# An antibody Fv against a GTP cyclohydrolase

The target is a GTP cyclohydrolase from Cohnella candidum, or possibly one domain of it.

Target sequence: MFVISLKYKVPIQQVEHHLEAHRAFLEKYYANGHFLLSGRKVPRTGGLIVASGSDRDEIERIIAQDPFYVHQIADYEVTEFEPTQWDVRLDSMINSKE

The site centres on the helical residues I12, Q13, Q14, E16 and H17, with L19, E20 and R23 further along. Beside them lie the loop residues K9 to P11 and P43 to T45, and the strand residue R40.

The binder is an antibody Fv. Its residues carry HC for the heavy chain or LC for the light chain, and unprefixed residues are the target's. Numbering is sequential along each chain.

Starting design: VH: EVQLQESGAELMKPGASVKISCKATGYTFTDYGMEWIKQRPGHSLEWIGEINPADGQTYYNEKVKGKVTFTADASSNTAYMQLSSLTSEDSAVYYCARLSSSGDYWGQGTTLTVSS VL: DIELTQSPATLSVTPGDSVSLSCRASQSIGRDLHWYQQKSHESPRLLIKYASQLASGIPSRFSGSGSGTDFTLSINSVETEDFGVYFCQQDYNFLLTFGGGTKLDIK

Predicted starting complex, target first:
């Protein structure tokens, strides 16, 4: 699994400008099962995306499609981790194929 | 219900400094950027820059680099703009604004007059 | 800087007339152009976002069109409350710029 951390590098008004397109990108990758959840950092300095899989090159290709990446809105940090403990409510997500 | 309340009019001498405040109510102050905009009499609007109240990150129009400093105080929901080394070119109305894809909100404007 | 050139500088009309205001960008900005109204001694108010989208609470007599470098604000059947100055503004990049304004005056 991956944690994708976004740090904004432009004024918030530019983030707002691209936000609708970014949300459409997220919906696409939720629908195809790559993204599990995402949200705004608190305080609002960036965002976070939790993604399934173990293929880092695929995650990098997905990030390249993000309007926030294309328009240089944020810097991305990708951390891969292997889940070893979780709440039972997440069993189907953690044990899903691929 | 979103309101931006600016500090009152200022009459200043050349070479002085002034600090204009913008108090935000009706929304979570740290969720949005605060823009500062200058309008001289008979001129258009000029974007000065933005502060992100969440972390204090600032962006300035290059034309005002060294003239202007933004700060924000999350405990009082107030953004500040300090102008230094005032000249007659700094005489203007200064707006704080929250500009986003969902709408715009503007302060009432702060009139700054710099005269000898 | 992306320069926005508005024309005409002043437009004198009678209430009930229909008018068009022009804004030209110094480079292509897609649809990243917004229109504001400013009445005397008031703050600006957003009218049109993204070239053609009517802002919340704005009467349908206002409309916008254009893309790239040429943009138009149209007012169908001007009302007395519409007199004031109209500005275009771009956010194609984060250095926001505004046009010089068009003053809409009563004839």

All structures and outcomes here are computed, and none has been checked by experiment. Each round is compared with the working design, the best one so far.

## LC CDR3 and the target helix

Round 1. Are LC Y92->K and LC F94->W bad news for binding?

Prediction: No, binding improves, and both swaps enter the working design. LC 92 still only grazes Q14. The tryptophan, like the phenylalanine, packs against P11 and Q14 and hydrogen-bonds to Q13 through its backbone. HC S101 gains a backbone bond to E16, which may help, but neither swap can be credited alone.

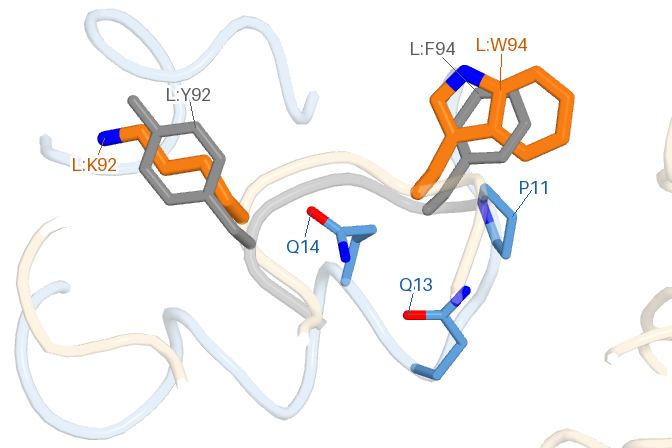
LC F94->W and LC Y92->K near P11, Q13 and Q14, with old side chains gray, new ones orange and target residues blue. Throughout, dashed lines are the polar contacts of just the one model drawn; the discussion ignores those that don't recur across predictions.

Round 2. How does LC D91->H rate as a modification?

Prediction: Beneficial, most likely, and it is kept. Histidine retains the backbone bond to Q14 and the packing on H17, but loses aspartate's hydrogen bond to H17. LC Y50 also loses a bond to H17, and HC A54 leaves R44. These contacts do not explain the gain.

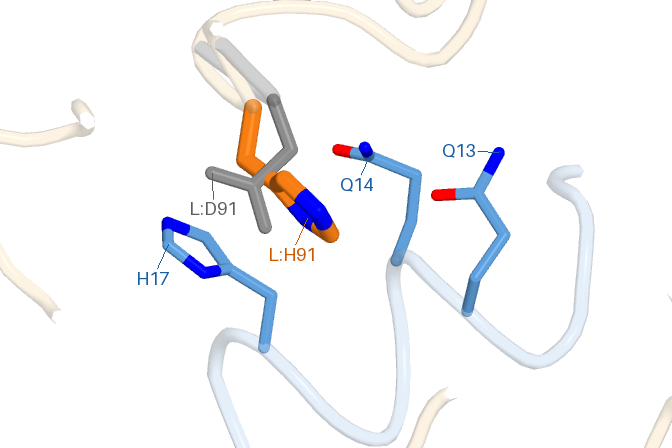
LC D91->H beside Q13, Q14 and H17.

Round 3. Is there any binding penalty from HC S101->G with LC W94->F?

Prediction: Yes, and the pair is dropped. Serine in HC CDR3 bonds to E16 through both backbone and side chain, whereas glycine has no hydroxyl and hardly reaches it. Phenylalanine keeps tryptophan's contacts and adds V10, so the lost E16 bonds seem the likelier cause.

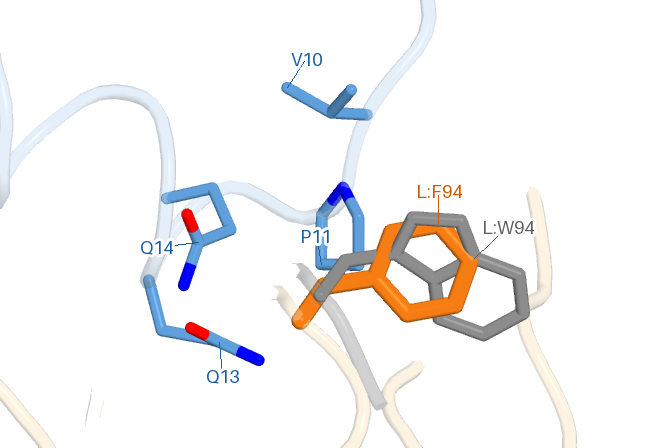
LC W94->F with V10, P11, Q13 and Q14.

## HC CDR2 and the surface around target P11

Round 4. What does HC E50->D do to target engagement?

Prediction: Engagement probably weakens, so glutamate stays. It packs on P11 and I12 and accepts hydrogen bonds from the backbone of I12 and Q13, where the start of a helix typically leaves NH groups exposed. Aspartate keeps only the P11 contact. It has the same charge but is one carbon shorter, so reach appears to matter.

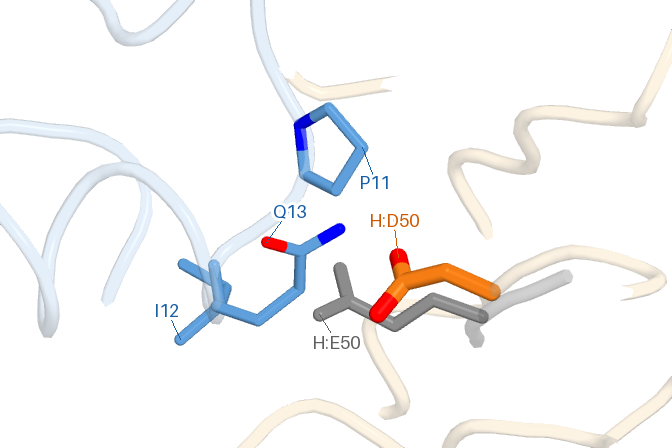
HC E50->D beside P11, I12 and Q13.

Round 5. How do HC A54->V, LC D32->Y and LC W94->M affect the favourability of binding?

Prediction: It drops sharply, and none is kept. Valine still rests on P43, and methionine preserves tryptophan's contacts. In LC CDR1, however, tyrosine gives up aspartate's bond and packing with H17 and meets H18 and H71 instead. HC N52 loses its bond to R44, and HC D55 leaves T45. Any of these changes could contribute.

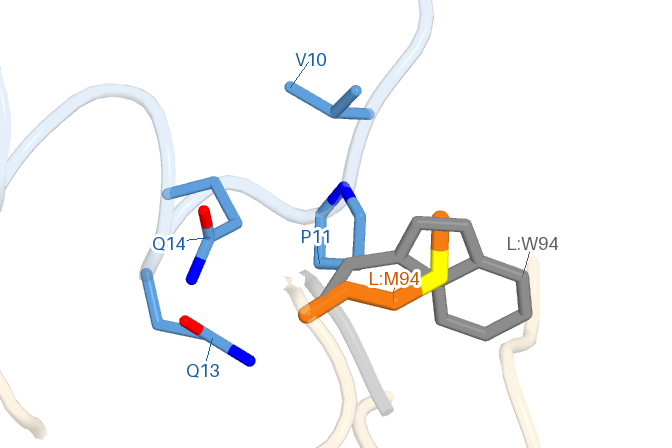
LC W94->M with V10, P11, Q13 and Q14.

Round 6. Do HC A54->G, LC W94->F and LC L96->I spell trouble for binding?

Prediction: No, binding rises, and all three join the working design. Glycine withdraws from P43, which HC D55 now packs against. Phenylalanine covers V10 and P11, with backbone bonds to Q13 and Q14. Isoleucine packs on Q13 as leucine does. LC H91 and LC N93 lose backbone bonds to Q14, but LC H91 gains packing and a bond with Q13. A snugger fit around Q13 may explain the gain.

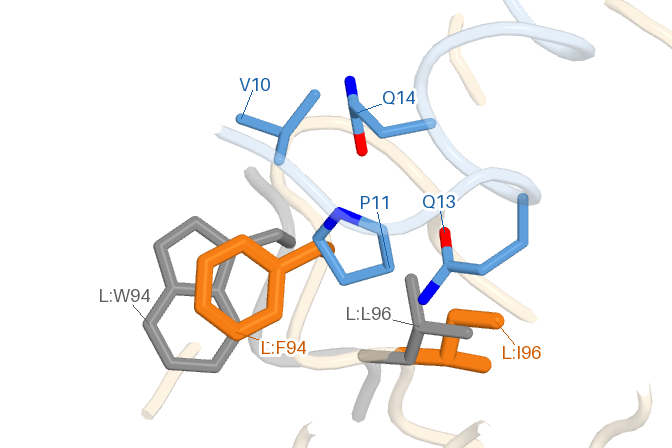
LC W94->F and LC L96->I against V10, P11, Q13 and Q14.

## The light chain around target H17

Round 7. How should LC D32->N with LC H91->D be rated?

Prediction: Very harmful, most likely, and both are discarded. Asparagine resembles aspartate in shape but lacks its charge, and here it scarcely contacts H17. LC D91 bonds to H17 but loses histidine's hold on Q13. HC Y32 and HC S100 also leave E16, suggesting a wider shift.

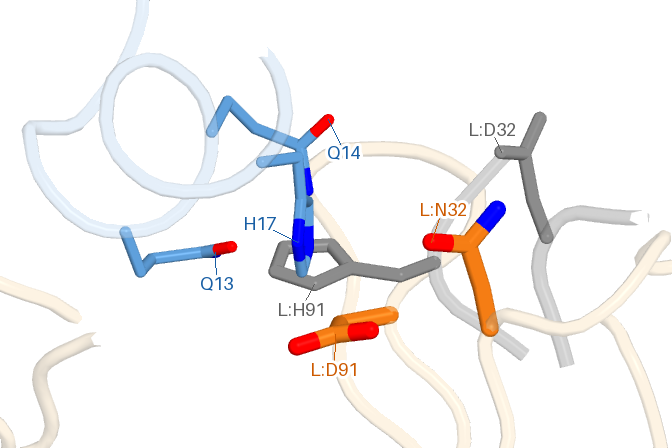
LC H91->D and LC D32->N near Q13, Q14 and H17.

Round 8. Do LC D32->N and LC I96->P carry a binding penalty?

Prediction: Yes, a large one, so neither stays. This time asparagine keeps the bond and packing with H17, so a broken bond there cannot be the explanation. Proline largely loses isoleucine's contact with Q13, and LC H91 stops packing there too. Looser packing, a constrained backbone or the missing charge could each contribute.

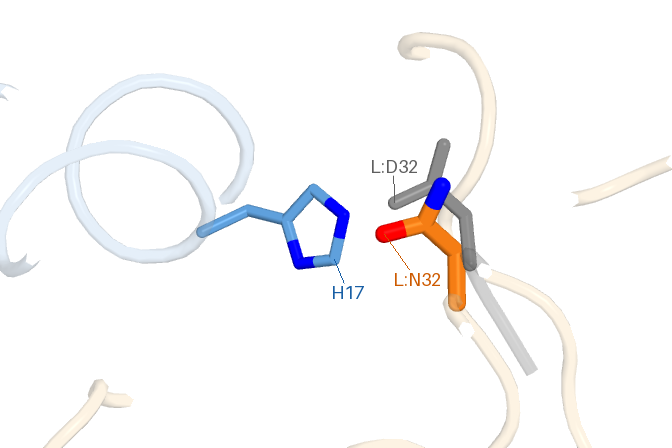
LC D32->N beside H17.

Round 9. What follows for engagement from HC S100->W, LC D32->N and LC Y50->R?

Prediction: Probably far weaker engagement, and the set is dropped. No reliable bound arrangement emerges, so the new contacts are unknown. The swaps put a bulky ring where serine meets E16 and make the surroundings of H17 more positive, and either could disrupt the fit.

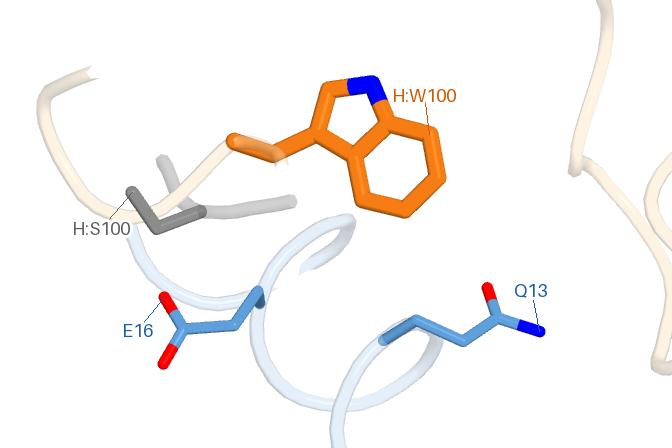
HC S100->W near Q13 and E16.

## The heavy chain around target I12 and Q13

Round 10. Where does the favourability of binding go with HC E35->R, HC L99->E and HC S100->N?

Prediction: Steeply down, and all are discarded. In the working design, HC E35 packs on Q13, HC S100 packs on E16, and HC L99 brushes both. The variant cannot be placed with confidence. A long, positive arginine may suit the space by Q13 poorly, but its effect is not isolated.

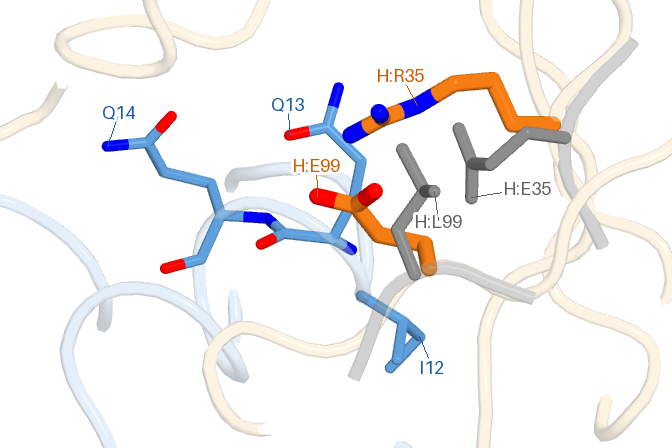
HC L99->E and HC E35->R near I12, Q13 and Q14, overlaid on the earlier design's pose.

Round 11. Is HC E50->L bad news for binding?

Prediction: Yes, binding suffers badly, with no dependable pose, and glutamate stays. Leucine could in principle pack on P11 and I12, but its side chain cannot accept hydrogen bonds. Together with round 4, this suggests the position needs both length and a polar tip.

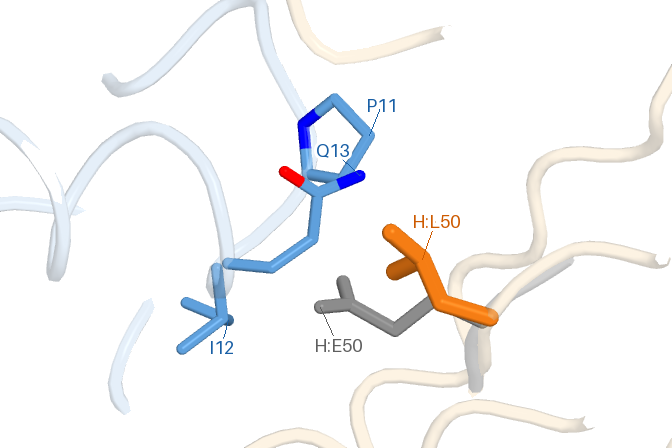
HC E50->L by P11, I12 and Q13, overlaid on the earlier design's pose.

Round 12. How do HC E50->L, HC N52->Q and HC D55->E rate together?

Prediction: Very harmful, most likely, and none is retained. The placement is again uncertain. HC N52 normally packs on I12 and bonds to the R44 backbone, while HC D55 rests on P43 and T45. Lengthening both does not rescue the leucine, and their own effects remain unknown.

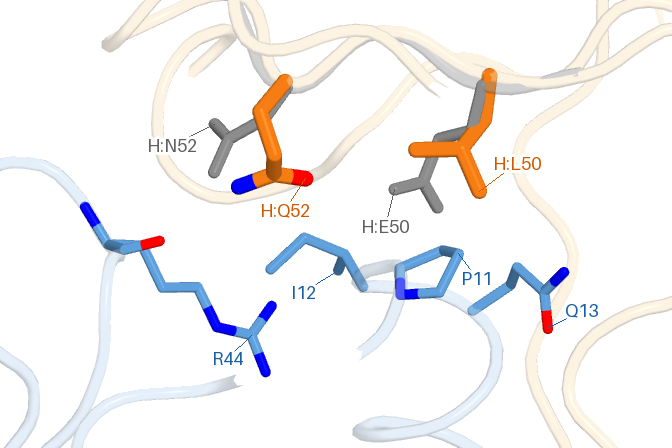
HC N52->Q and HC E50->L near P11, I12, Q13 and R44, overlaid on the earlier design's pose.

## The CDR3 loops around target Q13

Round 13. Is there a cost to LC H91->S with LC N93->L?

Prediction: Yes, binding weakens, and the pair is dropped. Serine still packs on H17 but loses histidine's bonds to Q13 and H17, and LC I96 leaves Q13. Both new residues form backbone bonds to Q14, which apparently do not compensate.

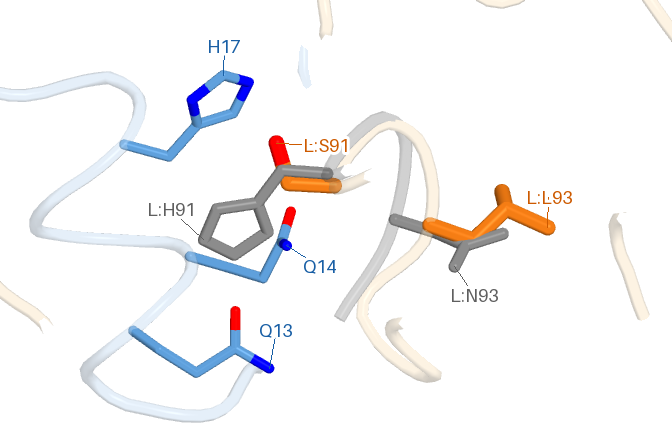
LC H91->S and LC N93->L beside Q13, Q14 and H17.

Round 14. What is the consequence of LC H91->D alone for engagement?

Prediction: Probably weaker engagement, so histidine stays, in agreement with round 2. Aspartate contacts H17 and Q14, but in this design only the larger ring spans Q13 and H17. The loss is milder than in round 7, implying that LC D32->N adds harm there.

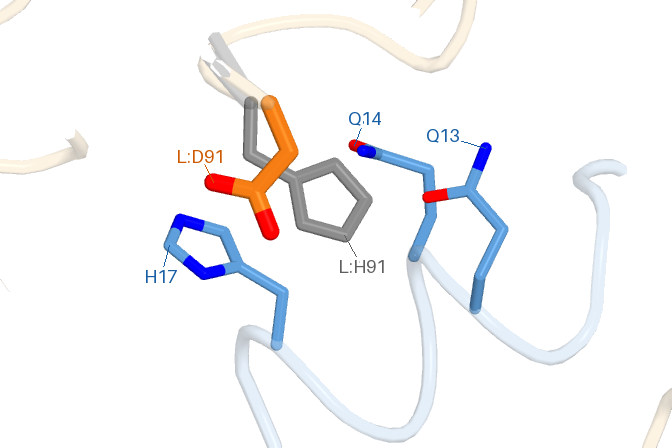
LC H91->D with Q13, Q14 and H17.

Round 15. How is the favourability of binding affected by LC I96->V?

Prediction: It goes down, and isoleucine stays. Valine, one carbon smaller, only skims Q13, and LC H91 also loses its bond and packing there. The extra carbon seems to support both residues' contact with Q13.

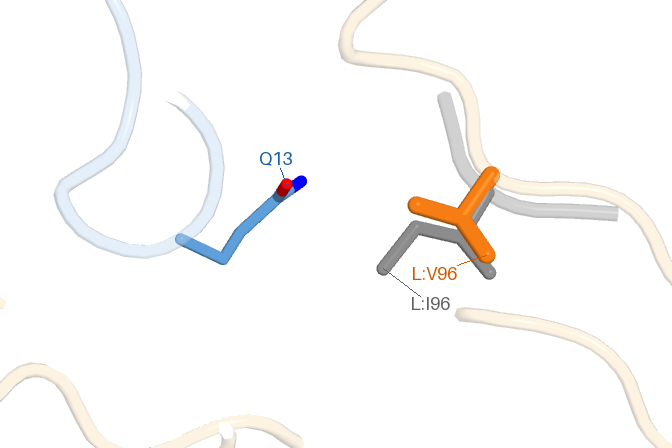
LC I96->V beside Q13.

Round 16. Does HC L99->E alone hurt binding?

Prediction: Yes, binding suffers, and leucine stays. Neither side chain makes much contact with the target, yet LC H91 loses its hold on Q13. The effect may be indirect, or the new negative charge may sit poorly near E16.

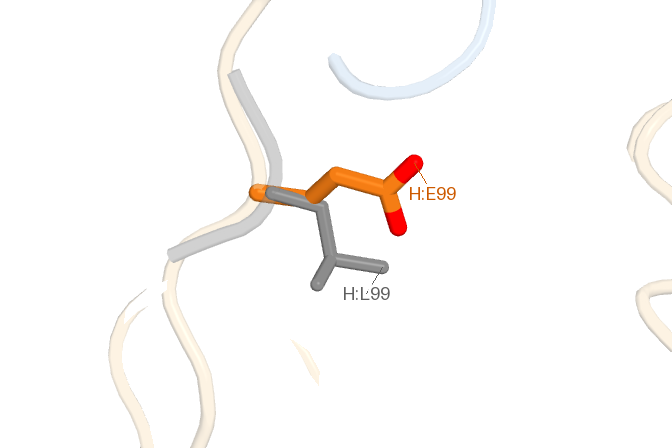
HC L99->E, with no target residue close enough to be drawn.

## HC CDR3 and target E16

Round 17. What rating do HC S100->H, HC S101->Y and LC D32->Q earn?

Prediction: Very harmful, most likely, and all are dropped. Histidine adds a bond to E16. Tyrosine packs on E16 and bonds to R23, but gives up serine's E16 bonds and L19 packing. Glutamine makes no lasting contact where aspartate holds H17. The new bonds seem not to offset these losses.

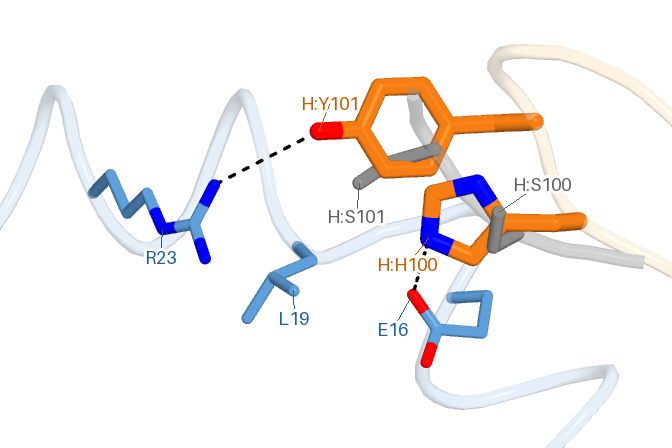
HC S101->Y and HC S100->H near E16, L19 and R23.

Round 18. Is there any penalty from HC S100->H alone?

Prediction: Yes, and serine stays. Serine packs on E16, whereas histidine here only grazes E16 and H17, and HC S101 loses its backbone bond to E16. A small residue may let this loop sit closer to the helix.

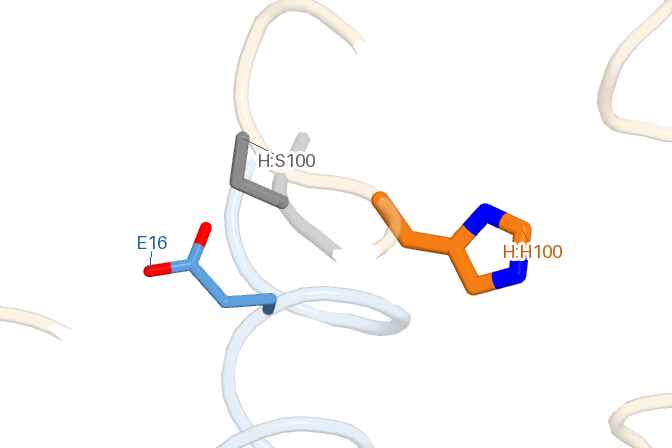
HC S100->H beside E16.

## What the target wants from a binder

The best design is the one from round 6, carrying HC A54->G, LC D91->H, LC Y92->K and LC L96->I, with LC 94 back to phenylalanine. It is predicted to bind far better than the start, with moderate confidence in the modelled interface.

Final design: VH: EVQLQESGAELMKPGASVKISCKATGYTFTDYGMEWIKQRPGHSLEWIGEINPGDGQTYYNEKVKGKVTFTADASSNTAYMQLSSLTSEDSAVYYCARLSSSGDYWGQGTTLTVSS VL: DIELTQSPATLSVTPGDSVSLSCRASQSIGRDLHWYQQKSHESPRLLIKYASQLASGIPSRFSGSGSGTDFTLSINSVETEDFGVYFCQQHKNFLITFGGGTKLDIK

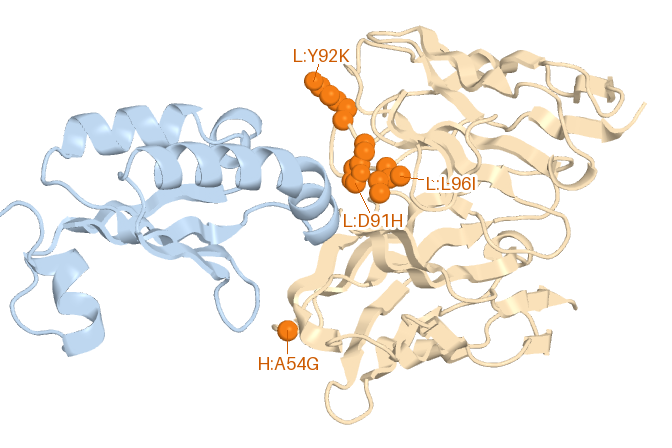
The whole final complex, with the target pale blue, the binder pale orange and side chains that differ from the start as orange spheres.

The predictions favour glutamate at HC 50, long enough to reach the backbone of I12 and Q13. Around Q13 they favour histidine at LC 91, which also contacts H17, and isoleucine at LC 96, supported by HC E35 and an uncharged HC L99. Aromatic rings at LC 94 and HC 59 cover V10 and P11, while HC N52 and HC D55 hold the P43 to T45 loop.

At H17 they favour LC D32 and LC Y50. Every variant replacing that aspartate fares far worse, though always alongside other swaps. At E16 they favour small serines at HC 100 and HC 101, the latter supplying hydrogen bonds.

They argue against shortening HC E50 or making it nonpolar, shrinking LC 91 or LC 96, putting an acid at HC 99, and adding bulk at HC 100.